Our target is rpc8, a subunit of DNA-directed RNA polymerase III from Dictyostelia. The site combines an exposed strand edge, a hydrophobic patch and an acidic helix.

Target sequence: MFHLITIEDKVRIAPSQFNNEVQTIEDEIEKKYTSKVVLNAGLFVALYDILGTGDSYVHSGDGGAHLMVRFRMVVFKPFKGEVLEGVIKKSSRQSIQISLGFFHEIYLNPIELPNPSNYNQEEGLWYWEWNENQLFFEDGGRVRFKIDQVEFNPEISQPAPSPKNVNTEAMDSYSLREYKEKQIENENLLKQVKSPLILKVSMREAGLGMVSWWTNQSAGDDDENEEDGGENQDDEVAEDDGGEEPTIEEDE

We begin with a 67-residue minibinder, which approaches the site with two helices, a loop and short strands.

Starting sequence: MSEEEAKQLLIDIIFEAYSRKERSRESRRQLRNEIKEMYEDGKIDFREEPTLRFTGDGDPSSLEEIQ

This is the structural model for those sequences.
């Protein structure tokens, strides 16, 4: 899921920052790479370390110092078949969106839910039918899922991105309104084009789905024998090989 | 610590760092140090990836694999 990638890149240090060379290099790398998706490489999360710097020289027309830097970045790229946990962000008849907090372009097509699952239109939620119970995929719940596809999408041409880590609590009402309007505009532009990294996931296999189904059941009276997770091999999930898989209030 | 527990711990550390209202230089260094400590303590292991070299002007999408 997380990898170290070594990068060689040129960094410019403004004349005003010649006394802060190391900190400036780190800031420029973080500004350029952090929270960015590089096609087929992944989502760049954090600077890990700087391995070395080349000779610096000042370009006469620029006034800044330029040097080659060799550094490592922590990169997020899960692989097909990897199992992760996240939080359900949004549900609809067409999809369930999951978040890791730092990344939320994770989508489950409802066909990838355990069988049989159905949509409850009143609640706006999917549920799995297990042993005469309706087990809901509730918003804000933790889920285990398997990566089916890692999709990279090239290039999104965007207006200048909004600054990250903006302190909205300190903004006056005019600046806050302008900031929020820009965030809405940016969200709308992103909806018009695909995100640069999308994860397509499944919850069909045994032990996947709501984490609470498995842990709360264990904390109660029952212990399930499901540390091996064992029934998503087939659609006969209702085949009751030692009781029940998820947490329920049924007799057994 | 199992591999899955280490992955989840790393997700949680990154999420906590990203949840802060301000990602100052100090906050970014703290995240990096926490990740390094996990690696140095043997709690996580990173897969090595090919070295990438920037081949264009200021755009990460211009990175190319080198040996």

All structures here are computed, and each effect on binding comes from a calculated interface score rather than an experiment. Each candidate is built from, and compared with, the best design so far, which we call the baseline. Mutations always refer to the binder.

## Candidate 1

L10V + F46G is predicted to bind far worse. In the baseline, both residues touch target F2, and binder F46 also reaches target H3, L4, Y48 and V74. The mutant cannot be placed reliably, so we can only infer that shrinking both side chains removes too much hydrophobic surface.

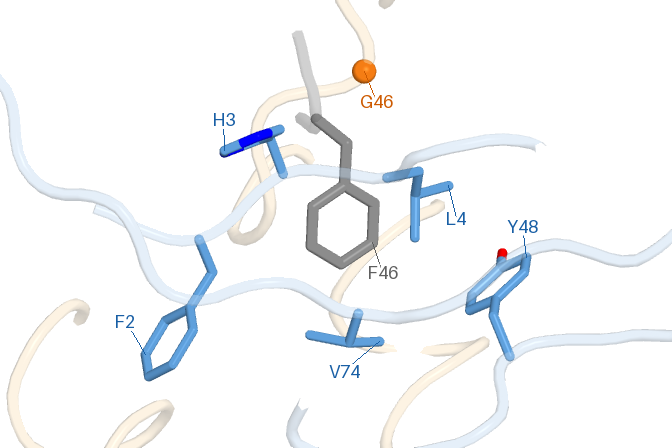
F46G, with the old side chain in gray, the new residue in orange, and target F2, H3, L4, Y48 and V74 in blue. The close-ups each come from a single predicted structure, whose polar contacts are dashed; the description keeps to bonds found in a majority of the models.

## Candidate 2

K36L + E48D scores below the baseline. Leucine still rests against target Y48 but cannot make lysine's hydrogen bond to its backbone. That may be the cost, although binder position 48 also loses a marginal contact with target L4, and hydrogen bonds change elsewhere.

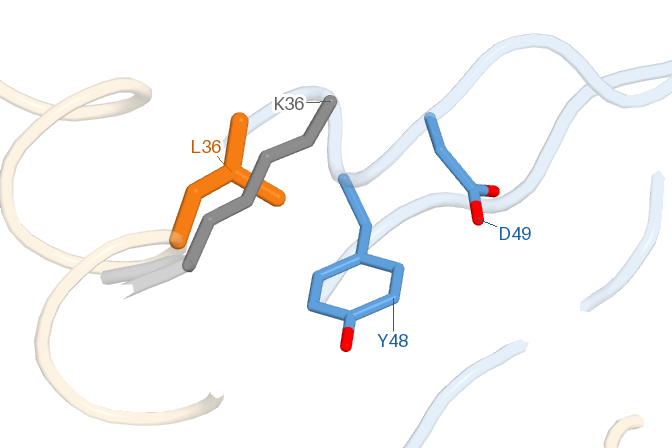
K36L beside target Y48 and D49.

## Candidate 3

I14L + F46L is predicted to boost binding, and we carry both mutations forward. Binder L14 meets the same target residues as before: F2, V45 and F102. Binder L46 keeps target F2, L4 and Y48 while giving up H3 and V74. The leucines may simply fit better, but we cannot credit either alone.

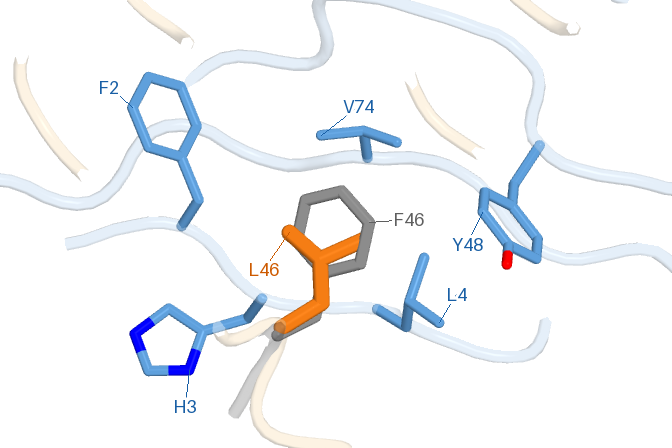
F46L among target F2, H3, L4, Y48 and V74.

## Candidate 4

I11L + L14S is far inferior by the score. Binder position 11 trades target L84 and L100 for M1. Serine keeps the neighbors of binder L14, but a small polar side chain probably suits this greasy patch poorly.

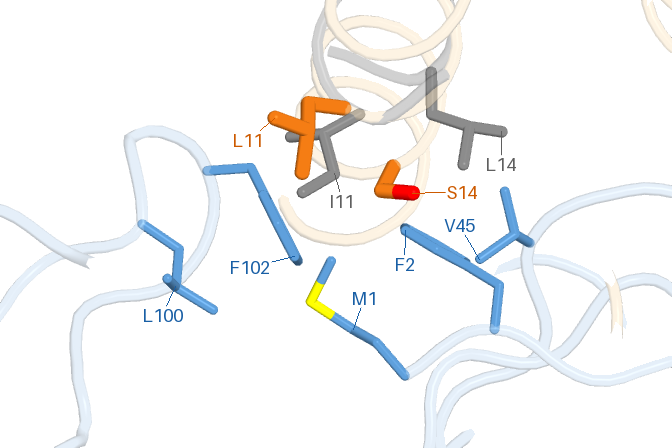
I11L + L14S near target M1, F2, V45, L100 and F102, with the old binder laid onto the new pose.

## Candidate 5

Y18F + I66A scores about level with the baseline, and like any tie it is not kept. The ring still lies against target T34, V45 and F102, so the lost hydrogen bond to the V45 backbone looks dispensable. Binder position 66 makes no lasting contact in either form.

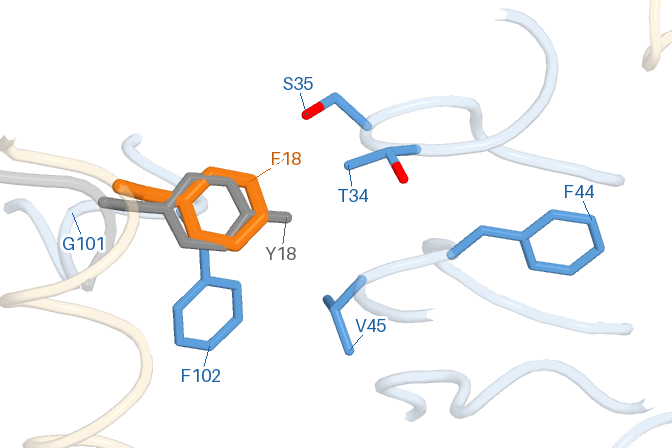
Y18F beside target T34, S35, V45 and F102.

## Candidate 6

With K7I + R25S, predicted binding is essentially unchanged. Salt bridges to target E82 and D27 disappear, but other contacts may compensate. Isoleucine touches target M1 and F2, serine hydrogen-bonds to target Q23 and D27, and binder R29 gains a salt bridge to target E26.

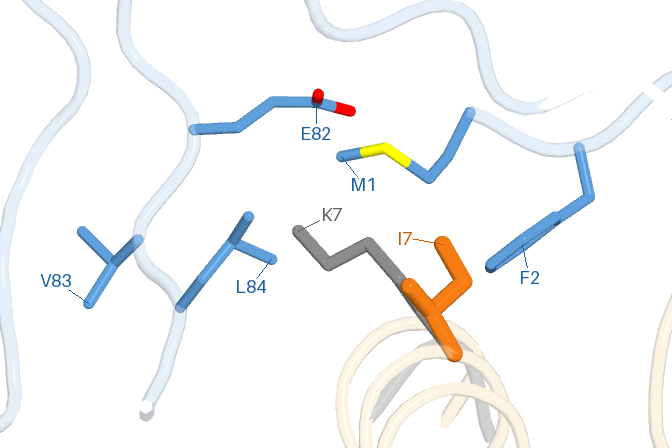
K7I near target M1, F2, E82, V83 and L84.

## Candidate 7

K7R + S19T scores much like the baseline. Arginine does lysine's job, pairing with target E82 and hydrogen-bonding to the V83 backbone. Threonine only grazes target G101, from a position that had no stable contact.

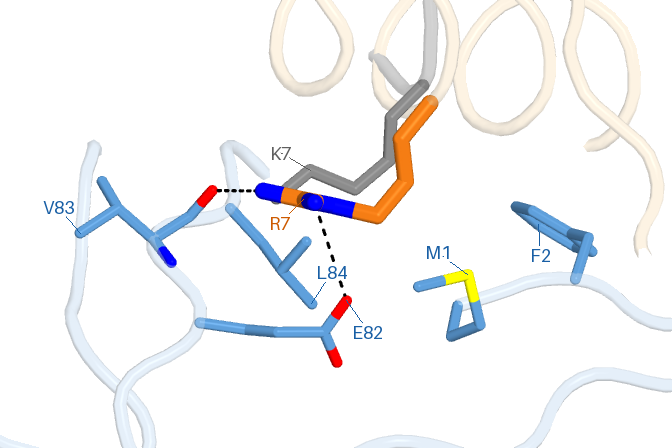
K7R near target M1, F2, E82, V83 and L84.

## Candidate 8

L46V + R47W makes little difference to the score. Valine loses leucine's contacts with target F2, L4 and Y48. Binder position 47 loses its backbone hydrogen bond to target L4, but tryptophan reaches target F2 as well as H3, perhaps replacing some of the lost packing.

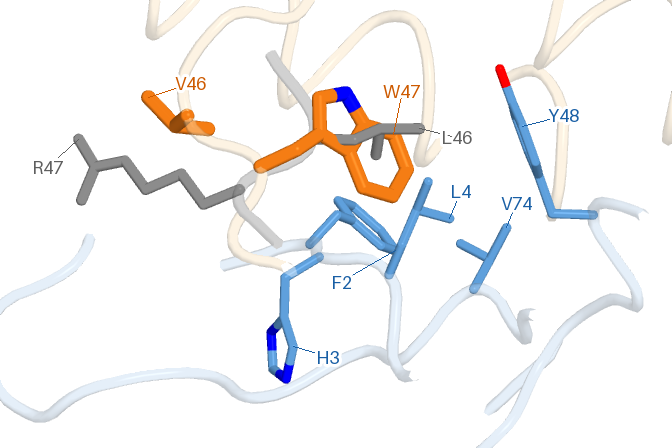
L46V + R47W among target F2, H3, L4, Y48 and V74.

## Candidate 9

L10D + R53M is predicted to diminish binding sharply. Aspartate loses leucine's contact with target F2, methionine cannot form arginine's salt bridge to target E8, and the binder shifts position. Adding a charge by the hydrophobic patch and removing one by the strand could both contribute.

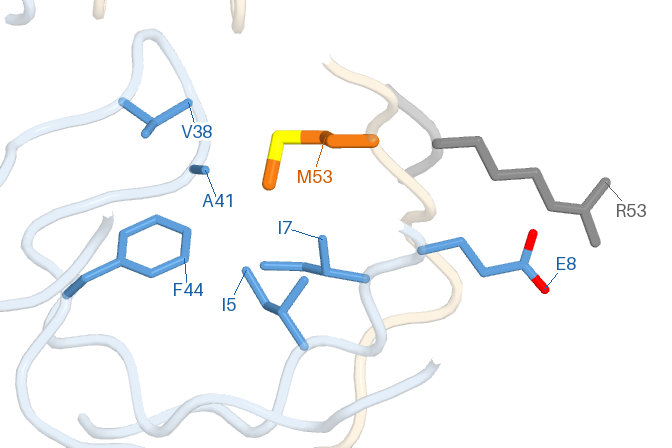
R53M near target I5, I7, E8 and A41.

## Candidate 10

Y39H + L46F scores far below the baseline. Histidine adds a hydrogen bond to target Y48, and phenylalanine regains target H3 and V74, so the direct contacts do not explain the drop. Nearby, however, binder K36 loses its bond to the target Y48 backbone, and binder E48 its salt bridge to target R72. The larger ring at binder position 46 may be disturbing its neighbors.

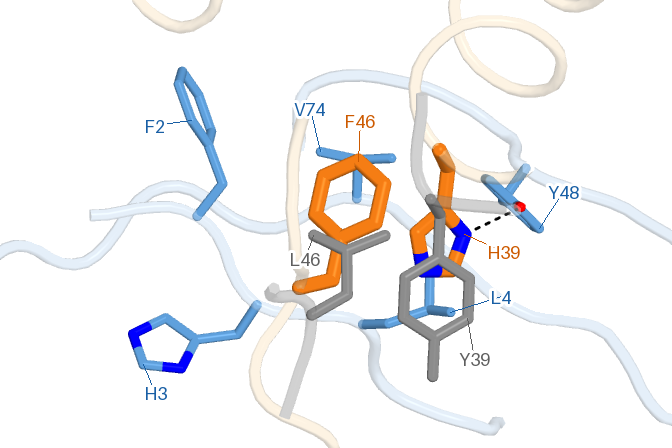
Y39H + L46F among target F2, H3, L4, Y48 and V74.

## Candidate 11

Y39R + F54N is superior by the score and becomes our baseline. Arginine keeps the contact with target Y48 and adds a hydrogen bond, despite the like charge of target R72 nearby. Asparagine preserves backbone pairing with target E8, touches D9, and hydrogen-bonds to Y33, where phenylalanine only made nonpolar contact. Either new bond could be helping.

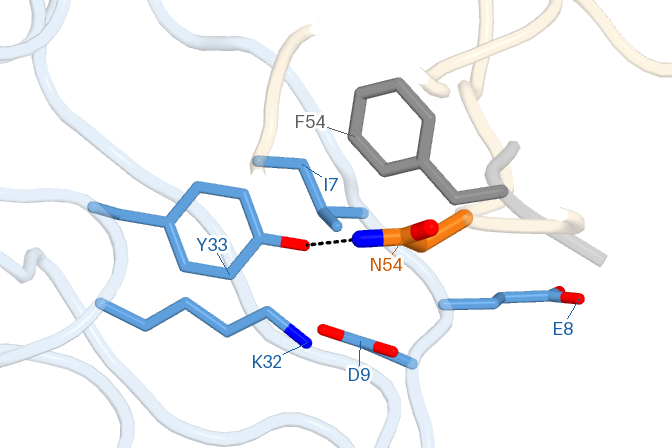
F54N beside target I7, E8, D9, K32 and Y33.

## Candidate 12

E4Q + I11V leaves the score about where it is. Glutamine reaches the backbone of target V83 with a hydrogen bond that glutamate lacked. The shorter valine holds target F2 and L100 but lets go of M1 and L84. These effects may cancel, or both may be small.

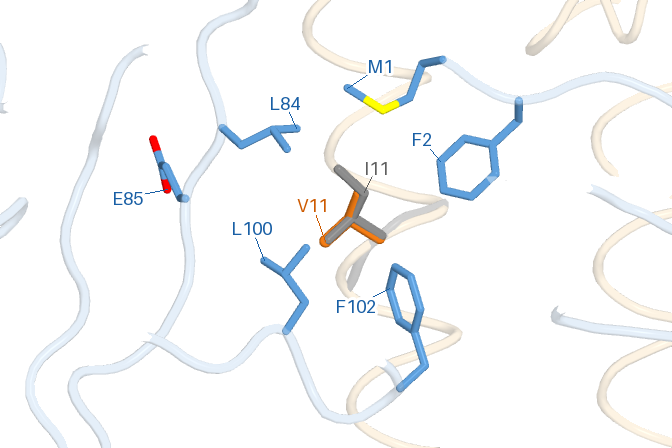
I11V among target M1, F2, L84 and L100.

## Candidate 13

I11V + G58D is predicted to bind about as well as the baseline. Valine loses the same contacts, this time without E4Q, which suggests that it is tolerated. Aspartate only brushes target K32, and glycine's backbone hydrogen bond to that lysine is gone.

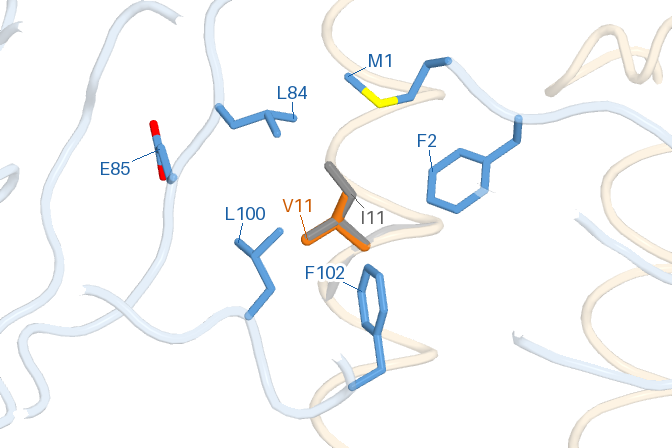
I11V near target M1, F2, L84, E85, L100 and F102.

## Candidate 14

E4Q + F15Y roughly ties with the baseline. Glutamine again bonds to the backbone of target V83, with no evident benefit. Tyrosine covers target V87, L100 and G101 just as phenylalanine does, and its hydroxyl finds no new partner.

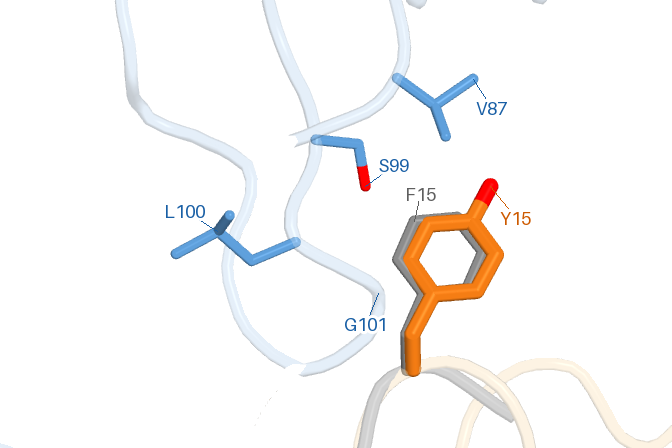
F15Y beside target V87, S99, L100 and G101.

## Candidate 15

R39Y + L52W is predicted to bind worse. Restoring tyrosine removes the hydrogen bond to target Y48. Tryptophan keeps leucine's backbone pairing with target T6 and E8 and extends to N40 and A41. The result is consistent with a useful arginine at binder position 39, although the bulky tryptophan could also be responsible.

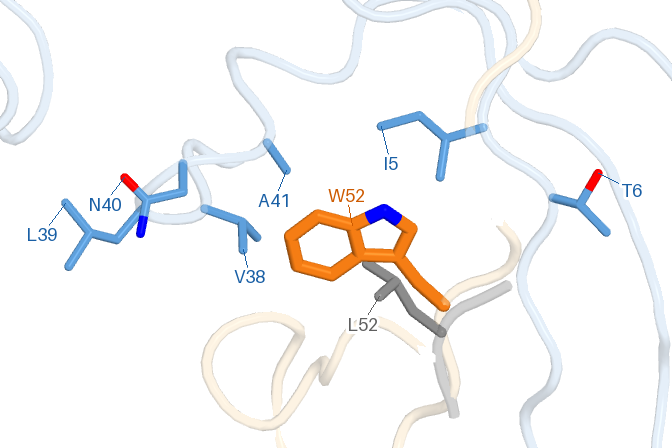
L52W near target I5, T6, N40 and A41.

## Candidate 16

By the score, I11Q + L63I is far inferior. Glutamine loses target L84 and L100, while binder position 63 exchanges target I7 for V38. Since valine is tolerated at binder position 11, a polar amide in the hydrophobic patch is a plausible cause, though this pair does not isolate it.

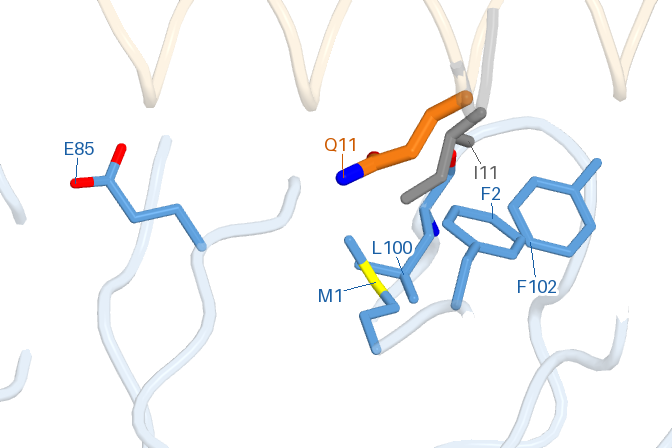
I11Q near target M1, F2, E85, L100 and F102, with the old binder laid onto the new pose.

## The final design

Our best design is candidate 11, which carries I14L + Y39R + F46L + F54N. It is predicted to bind far better than the start, and its interface is modelled with confidence.

Final sequence: MSEEEAKQLLIDILFEAYSRKERSRESRRQLRNEIKEMREDGKIDLREEPTLRNTGDGDPSSLEEIQ

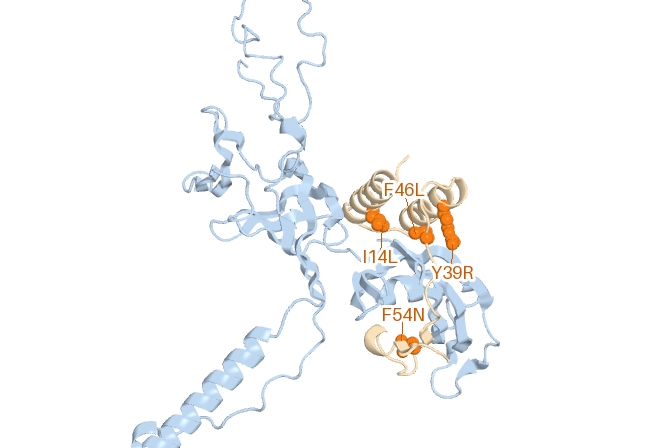
The final complex, with the target in pale blue, the binder in pale orange, and the side chains that differ from the start as orange spheres.

So what does this target want? Bearing in mind that every mutation came in a pair, the predictions favor a hydrophobic face at binder positions 10, 11, 14 and 15, covering target F2, V45, L100 and F102. Leucine suits binder positions 10 and 14, isoleucine or valine suits 11, and either phenylalanine or tyrosine serves at 15 and 18.

Around target Y48, they favor binder K36 and R39 as hydrogen-bond donors, with leucine rather than phenylalanine at 46. Along the target's strand edge, they favor backbone pairing through binder L52 and N54, with the asparagine also bonding to target Y33, and binder R53 facing target E8.

The predictions argue against polar or charged side chains at binder positions 10, 11 and 14, and against glycine at 46. Nor do they reliably reward extra contacts: they favor moderately sized nonpolar side chains at the center of the hydrophobic patch, with polar partners around it.